# Side-chain swaps in a nanobody designed against an NTF2 family protein

The target is a nuclear transport factor 2 family protein from Actinomycetes.

Target sequence: MSDNVVSRFFELGAKEDLDGAWECFADDGVWILPEGDGPGTTLNKQEIREHIEKMNELSHQITAQGLEGVFEKPVFLTGGEQAVVEWSLRKIGGDVIERGIDLFTLRDGKILVKDVFRKA

Starting nanobody, numbered sequentially rather than by an antibody scheme: QVQLQESGGGLVQAGGSLRLSCAASGRTDDLLEMAWFRQTPGKEREFVAAIRWSKGTPLYADSVKGRLTISRGNAKNTVSLQMNVLKPDDTAVYYCAAKVFGGSGQLVYWGQGTQVTVSS

Structure prediction before any mutation:
């Protein structure tokens, strides 16, 4: 099990421990989507559980299309309260189709904010 | 590293059956998913079926649904593809693939492939 909550979140999700991935968020934690008007749609803790389920279902469909999602090792900012994870969607063994970053804000070993940015 | 060994391919008449098997060896502690893809000359590899290792949840391409069954095999880290009511269009090289958690992301390994030929 990974030593930091960001890596643990991705590991638990990949292993389909969806409740474990969900519990990586603080009770007042949020997931901000790259879609939506203004700063993006913000999901609260309850909505995050549904979103994790949908992302897991999407990962099956992505595999069926010969694609893969790749998440890079988190890079922690000074102070250790924020981390950046670079990600991409790509053809397996091939070209990158889409990429972006997740900016995490952490509190007491939990994810307070997962802010998702997609390269235009 | 993970090595994959396919077996069970061969020549079969239309309407017949074959059972493919794939064994994963090496660094398999974090095995996430195993899958079958197939390829005919001049085409890209096509998804056939996948099975999530955690719960044994299968996923099938529409073209094979109801005729092919993927399951975890009796031997450790083995997946099987039971192929029934085979059609000439099922003729292809069948490749086993495995997804393994690699610490910060997913790694995909491929077998060498096994030929399935369905004659009319």
């Amino acid at each position: 099990m990974s030593d930091n909550v960001v890596s643990r979140f991705f590991e638990l999700g990949a292993k389909e421990d969806l409740d474990g991935a969900w519990e990586c968020f603080a009770d007042d934690g949020v997931w901000i989507l790259p879609e939506g008007d203004g700063p993006g749609t913000t999901l609260n803790k309850q909505e995050i559980r549904e979103h994790i389920e949908k992302m897991n279902e999407l990962s099956h469909q992505i595999t069926a299309q010969g694609l893969e999602g790749v998440f890079e090792k988190p890079v922690f900012l000074t102070g250790g309260e924020q981390a950046v994870v670079e990600w991409s969607l790509r053809k397996i063994g091939g070209d990158v189709i889409e990429r972006g970053i997740d900016l995490f804000t952490l509190r007491d070993g939990k994810i307070l904010v997962k802010d998702v940015f997609r390269k235009a | 590293q993970v090595q994959l060994q396919e077996s069970g391919g061969g020549l079969v008449q239309a309407g017949g059956s074959l059972r493919l098997s794939c064994a994963a060896s090496g660094r398999t502690d974090d095995l996430l998913e195993m899958a079958w893809f197939r390829q005919t000359p001049g085409k890209e590899r096509e998804f056939v079926a996948a099975i999530r290792w955690s719960k044994g949840t299968p996923l099938y391409a529409d073209s094979v649904k109801g005729r092919l069954t993927i399951s975890r095999g009796n031997a450790k880290n083995t997946v099987s593809l039971q192929m029934n009511v085979l059609k000439p269009d099922d003729t292809a090289v069948y490749y086993c693939a495995a997804k393994v958690f690699g610490g910060s992301g997913q790694l995909v390994y491929w077998g060498q492939g096994t030929q399935v030929t369905v004659s009319s």

Every structure and outcome described here is a model's prediction, and none comes from an experiment.

## CDR1 and its target neighbours

Owing to L32P, the first swap in the starting binder, the complex is predicted to weaken greatly. The original L32, in CDR1, rests against A14 and K15 in a target helix, whereas the proline variant cannot be placed on the target with confidence. Leucine is well suited to covering an alanine methyl group and the hydrocarbon stem of a lysine. Proline has less reach and restricts the backbone, so it may both remove that cover and distort the loop. The starting design remains the current lead.

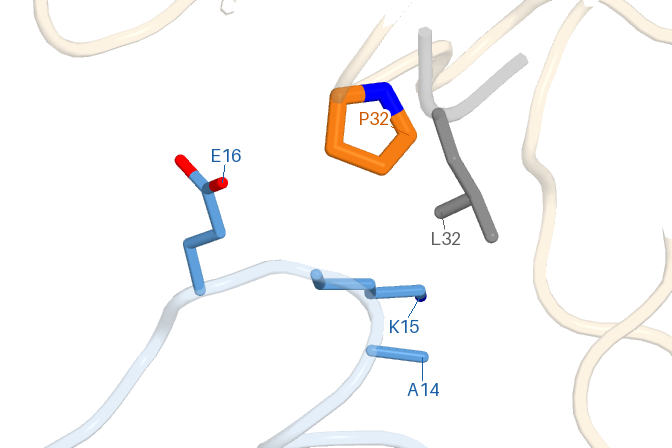
L32P beside target A14, K15 and E16, with the old side chain in gray, the new one in orange and the target's residues in blue. Each close-up shows one of several predicted models, with close polar atoms joined by dashes; the text follows the consensus of the predictions, so the two can differ.

If the binder is given E33D, it will likely bind the target worse. E33 of CDR1 only grazes target H60 and T63, yet shortening it by one methylene group leaves the binding mode uncertain. The charge is unchanged, and such faint contacts do not explain the loss. Glutamate is retained.

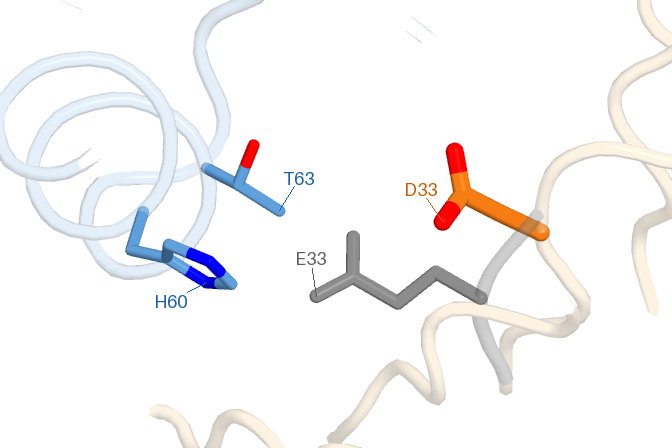
E33D shown with target H60 and T63.

## Around binder R52 and S54

R52Y seems, in the model, to diminish affinity sharply. In the current lead, R52 of CDR2 forms a salt bridge with target E16, lies against E16 and H60, and hydrogen-bonds to N56, S59 and H60. With tyrosine, no reliable arrangement of the complex emerges. Arginine ends in a flat, positively charged group that can donate hydrogen bonds in several directions, which suits an acidic residue with polar neighbours. Tyrosine supplies bulk and a hydroxyl but probably cannot replace this network, and the swap is dropped.

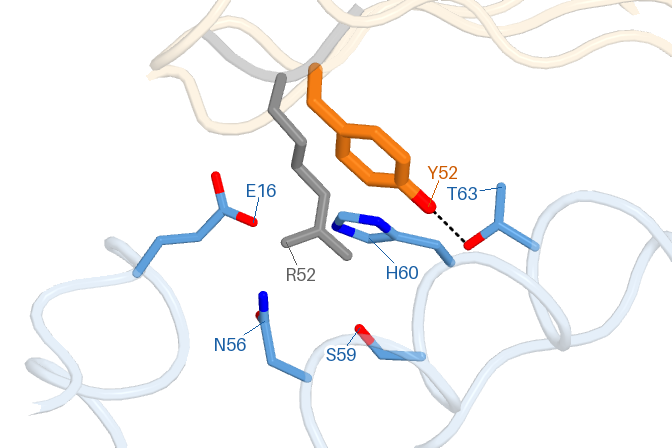
R52Y among target E16, N56, S59, H60 and T63.

For R52Q, the prediction is that binding suffers badly. Glutamine is flexible and can donate hydrogen bonds, but it is shorter than arginine and has no charge to pair with target E16. This variant also lacks a dependable binding mode. Taken with the tyrosine result, it suggests that polarity alone is insufficient and that the site calls for arginine's combination of charge, reach and geometry. R52 stays.

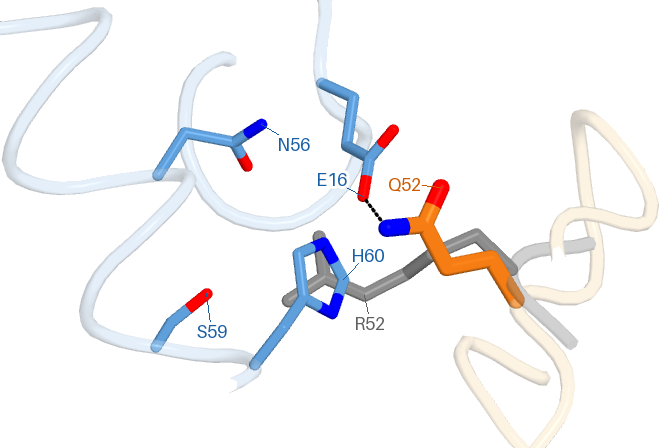
R52Q among target E16, N56, S59 and H60.

With D30E+K55Y, the modelled complex weakens markedly. D30 of CDR1 touches target K15 and forms a salt bridge with it, although it also lies near the like-charged E11 of the target. K55 of CDR2 just brushes target E16. The model cannot settle on a placement for the variant. A longer acid might misalign the salt bridge, and tyrosine removes a positive charge near E16, but the two effects cannot be separated. Neither swap is kept.

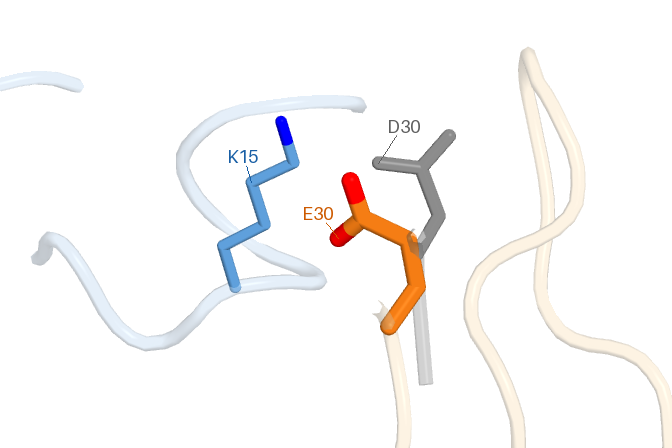
D30E beside target K15.

Given S54G+S104T, the binder is expected to bind the target less well. S54 of CDR2 hydrogen-bonds to target E16, while S104 of CDR3 sits against target K73, and the variant yields no trustworthy complex in which to follow either contact. Glycine removes the hydroxyl at position 54, and threonine adds a branch next to the backbone at 104. Either could be responsible, and the current lead keeps both serines.

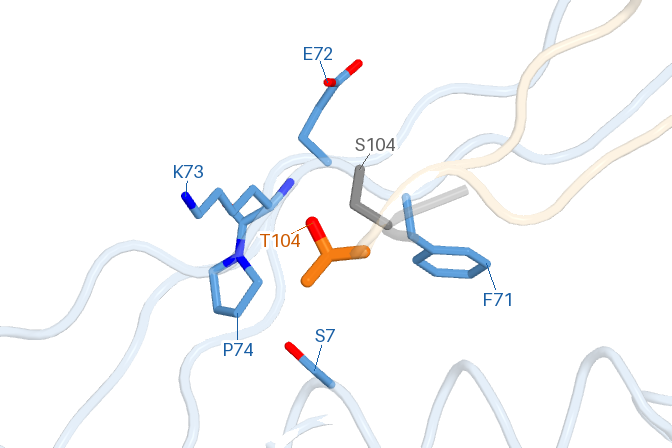
S104T near target S7, F71, E72, K73 and P74.

D30W+R52Y appears to diminish predicted affinity severely. The pair removes the charged groups that form salt bridges to target K15 and E16, and the binder's position becomes uncertain. Because R52Y is already very damaging alone, this variant reveals little about tryptophan at position 30, except that it offers no rescue. Both swaps are discarded.

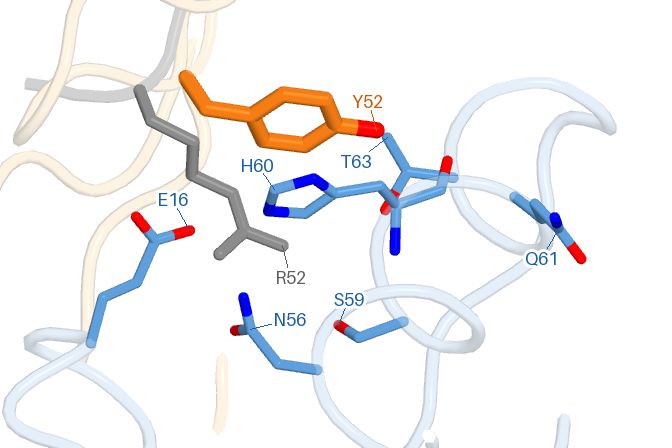
R52Y with target E16, N56, S59, H60, Q61 and T63.

## The loops facing target E11 and E16

F101L seems to matter little for predicted binding. F101 of CDR3 leans on target E11, and leucine does the same. Elsewhere, binder D30 is no longer close to the like charge of E11, and binder S104 loses its contact with target K73, changes that may offset each other. An aromatic ring is apparently not required simply to cover the stem of E11. With nothing gained, the current lead is unchanged.

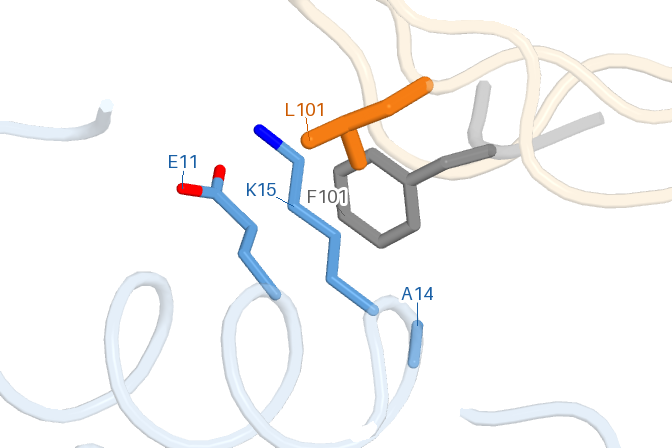
F101L beside target E11, A14 and K15.

As a result of K55E, the complex is computed to weaken greatly. Binder K55 makes only marginal contact with target E16, but charges interact without touching. Reversing this one would place an acid near another acid, a plausible reason why the variant finds no well-defined position on the target. The lysine is retained.

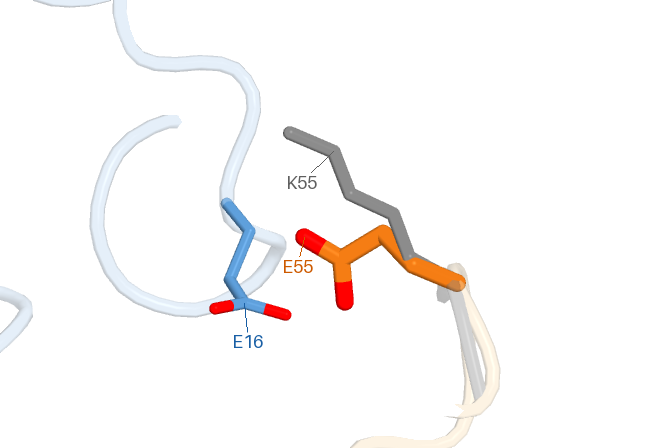
K55E near target E16, with the variant superposed on the earlier design's pose.

If the binder carries D30W+R52L, it will likely bind far worse. Hydrophobic side chains replace the partners of target K15 and E16, and no credible binding mode remains. Leucine can form neither the salt bridge nor the side-chain hydrogen bonds of R52, so the result agrees with the other swaps there. The accompanying D30W prevents assigning the loss to leucine alone, and neither is carried forward.

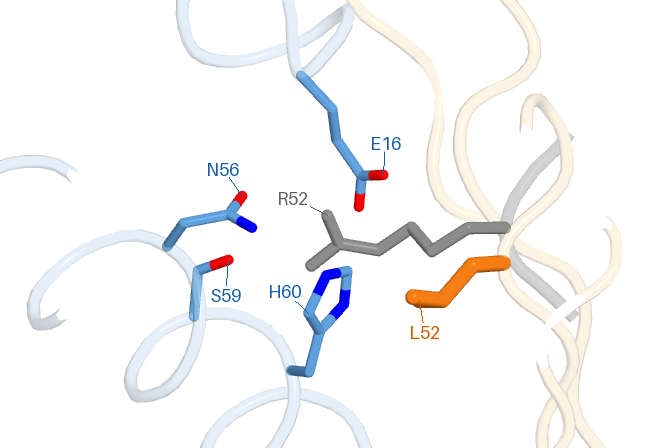
R52L among target E16, N56, S59 and H60.

## CDR3 and the flanks of CDR2

G105V+V108D seems to enhance affinity in the model. Both positions are in CDR3, where G105 previously only skimmed target F71, and V108 only skimmed target E68 and I92. The new V105 rests against target K73, plausibly covering its hydrocarbon stem, while D108 sits near the like-charged E68, which would ordinarily be unfavourable.

The interface also adjusts elsewhere. Binder R52 gains a hydrogen bond to target T63 but no longer lies against H60. Binder S54 gains a hydrogen bond to the backbone of target K15, and binder S104 gains one to target S7. The valine contact is the easier benefit to rationalise, but neither swap is tested alone, so the credit belongs to the pair. This variant becomes the current lead.

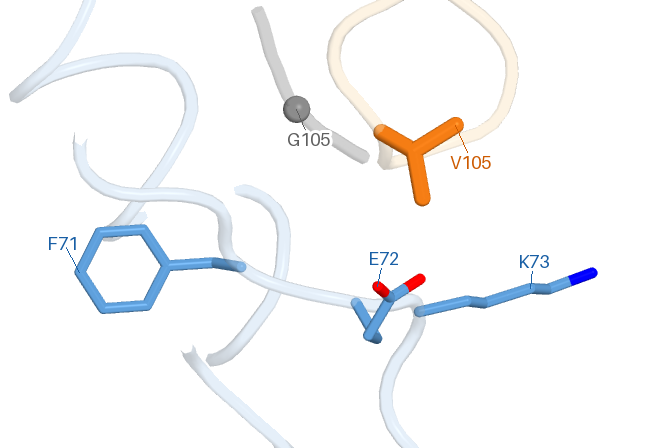
G105V beside target F71, E72 and K73.

Adding A50N+L59P is predicted to hurt binding a great deal. In CDR2, A50 lightly touches target T63, and L59 lies across H60 and T63 on the same target helix. The variant cannot be positioned reliably. Asparagine introduces a larger, polar group where there may be little room, and proline may disturb the backbone while giving up leucine's contacts. Their contributions are unresolved, and both are set aside.

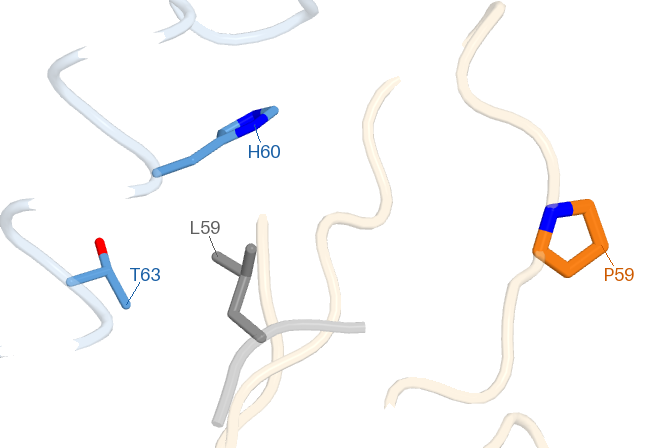
L59P near target H60 and T63, with the variant superposed on the earlier design's pose.

Owing to F101W, the predicted complex strengthens greatly. Where phenylalanine meets only target E11, tryptophan spreads across F10, E11 and A14. Binder R52 regains its contact with target H60 and binder S54 settles against target E16, although the hydrogen bonds from S54 to the K15 backbone and from S104 to S7 are lost.

The three side chains seen at position 101 suggest an explanation. Leucine and phenylalanine both contact E11 alone and perform alike, whereas the larger indole reaches nonpolar surface on successive turns of the helix. Broader coverage is therefore the likely source of the gain. W101 joins V105 and D108 in the current lead.

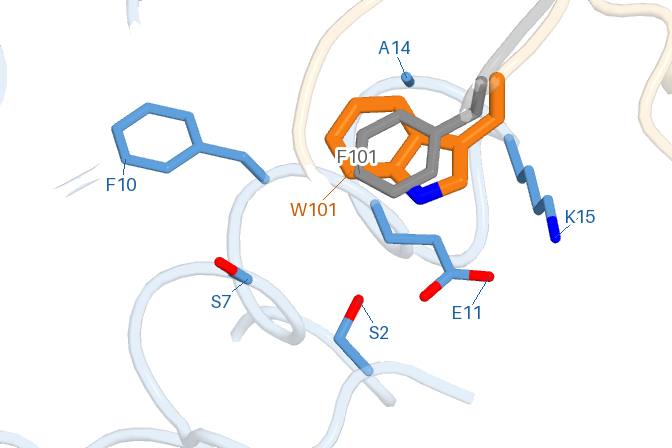
F101W with target S2, S7, F10, E11, A14 and K15.

## The surfaces at target A14, E16 and H60

Once given K55T, the binder will probably bind the target worse. K55 has no persistent target contact in the current lead, while threonine both touches target E16 and hydrogen-bonds to it. However, binder S54 loses its own contact and hydrogen bond with E16, bonding to the target's K15 backbone instead, and binder R52 comes away from target H60. The new bond thus seems to replace an existing one. Every variant that removes K55 fares worse, which is consistent with a useful longer-range attraction between lysine and E16. The swap is not adopted.

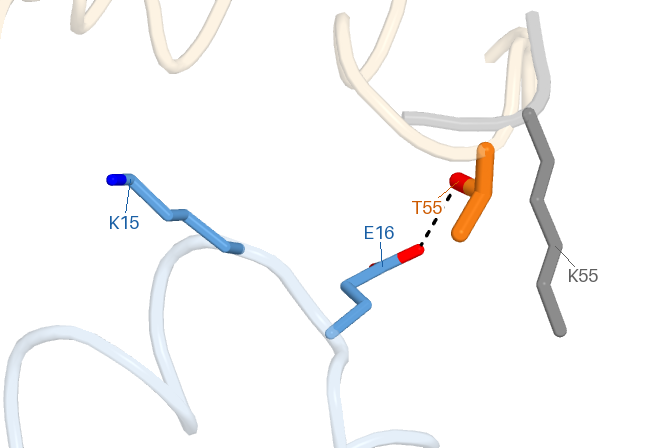
K55T beside target K15 and E16.

L32W+L59I seems to reduce predicted affinity. The binder's W32 keeps the contact with target A14 but loses the one leucine made with K15, while I59 adds target A64 to the existing contacts with H60 and T63. Binder D30 no longer rests against K15, R52 leaves H60, and S54 loses its hydrogen bond to E16. New hydrogen bonds from S54 to the target's K15 backbone and from S104 to target S7 evidently do not compensate. The bulky tryptophan may displace CDR1, but the isoleucine cannot be ruled out as a cause. Both leucines stay.

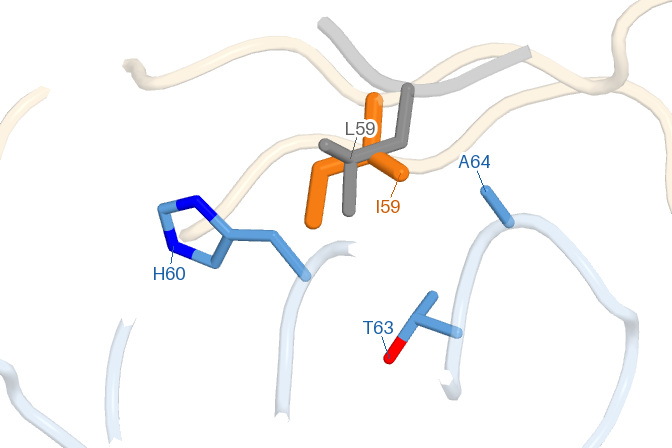
L59I beside target H60, T63 and A64.

## The margins at target K73 and H60

S104G seems to help binding, according to the prediction. By this stage, S104 of CDR3 only brushes target S7 and K73, and glycine retains just the faint contact with K73. The backbone of binder G103 also loses a hydrogen bond to target S2, and V105 loses contact with target E72, so the contacts do not explain the improvement. Glycine may allow the loop a more comfortable backbone conformation. That idea would fit the poorer result of the earlier variant containing S104T, although S54G confounds the comparison. G104 is carried into the current lead.

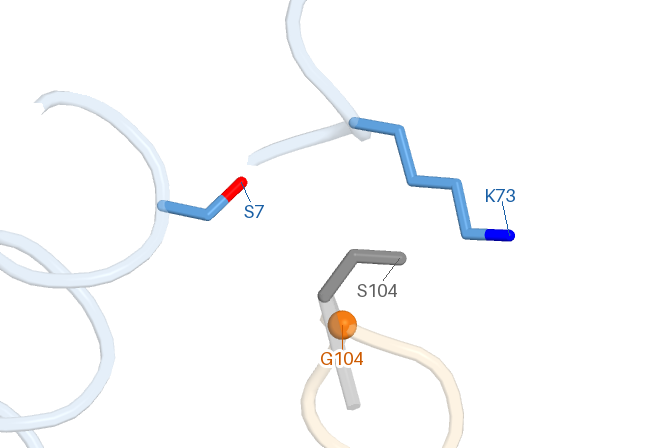
S104G near target S7 and K73.

With G103E, the modelled complex holds about as well as before. Binder residue 103 hydrogen-bonds to target K73 through its backbone, and glutamate preserves that bond. Despite the nearby lysine, the new acid forms no salt bridge. A contact made by the main chain can be indifferent to the side chain, as this one appears to be. The current lead keeps its glycine.

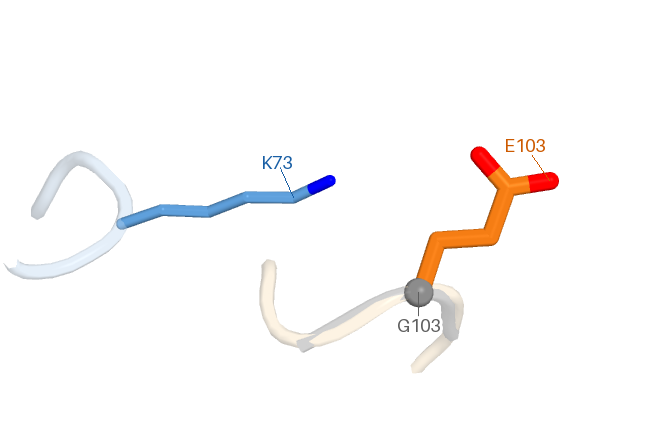
G103E beside target K73.

If T57N is introduced, the binder is expected to bind the target worse. T57 of CDR2 grazes target H60, and asparagine grazes both H60 and E16, while binder R52 gains a hydrogen bond to H60. These contacts give no clear reason for the decline, and they show that an added hydrogen bond need not mean a better design. Threonine is retained.

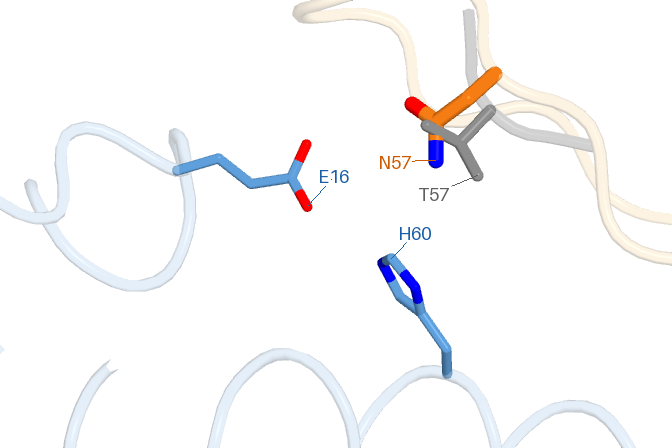
T57N near target E16 and H60.

## The interface as a whole

The best design overall carries F101W+S104G+G105V+V108D, all in CDR3. It is predicted to bind far better than the starting nanobody, and its interface is modelled with confidence.

Final sequence: QVQLQESGGGLVQAGGSLRLSCAASGRTDDLLEMAWFRQTPGKEREFVAAIRWSKGTPLYADSVKGRLTISRGNAKNTVSLQMNVLKPDDTAVYYCAAKVWGGGVQLDYWGQGTQVTVSS

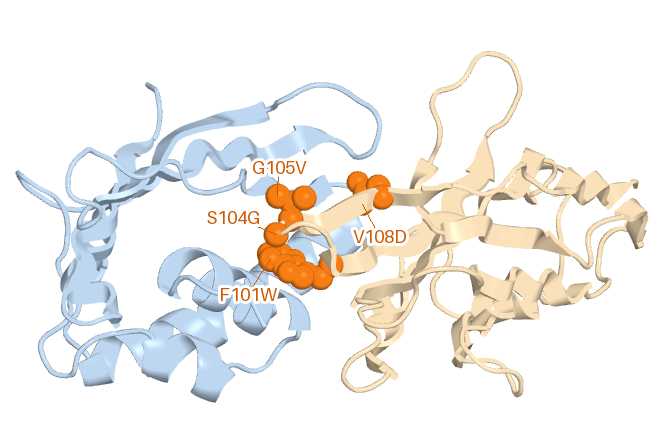
The final complex, with the target in pale blue, the binder in pale orange and the side chains that differ from the start as orange spheres.

The predictions favour a binder that combines a polar anchor at target E16 with broad cover of the helix from F10 to K15. The anchor is binder R52, which in the final design forms a salt bridge with E16, lies against H60 and hydrogen-bonds to S59 and T63. The S54 hydroxyl and the nearby positive charge of K55 appear to support it. On the helix, position 101 does best with a tryptophan spanning F10, E11 and A14, while L32 covers A14 and K15 and the acidic D30 pairs with K15.

In the rest of CDR3, the predictions favour glycine at 104 and the pair V105 and D108, with valine against target K73. Position 103 works through its backbone and tolerates either glycine or glutamate. Binder L59 supplies a nonpolar surface for target H60 and T63, and E33 and T57 are better left unchanged despite their faint contacts. The final model also places binder F47 against target T63, A64 and G66, and binder F37 and W110 against target I92. Salt bridges join binder E44 to target K91 and binder K99 to target E68, though none of these five binder positions is tested by a swap.

The changes that the predictions most clearly disfavour are replacing R52, removing or reversing the charge at 55, and placing proline at 32. Proline at 59 and tryptophan at 30 or 32 are also suspect, but they appear only in combined swaps. New contacts are worth little in these models when they displace those already made around target K15, E16 and H60.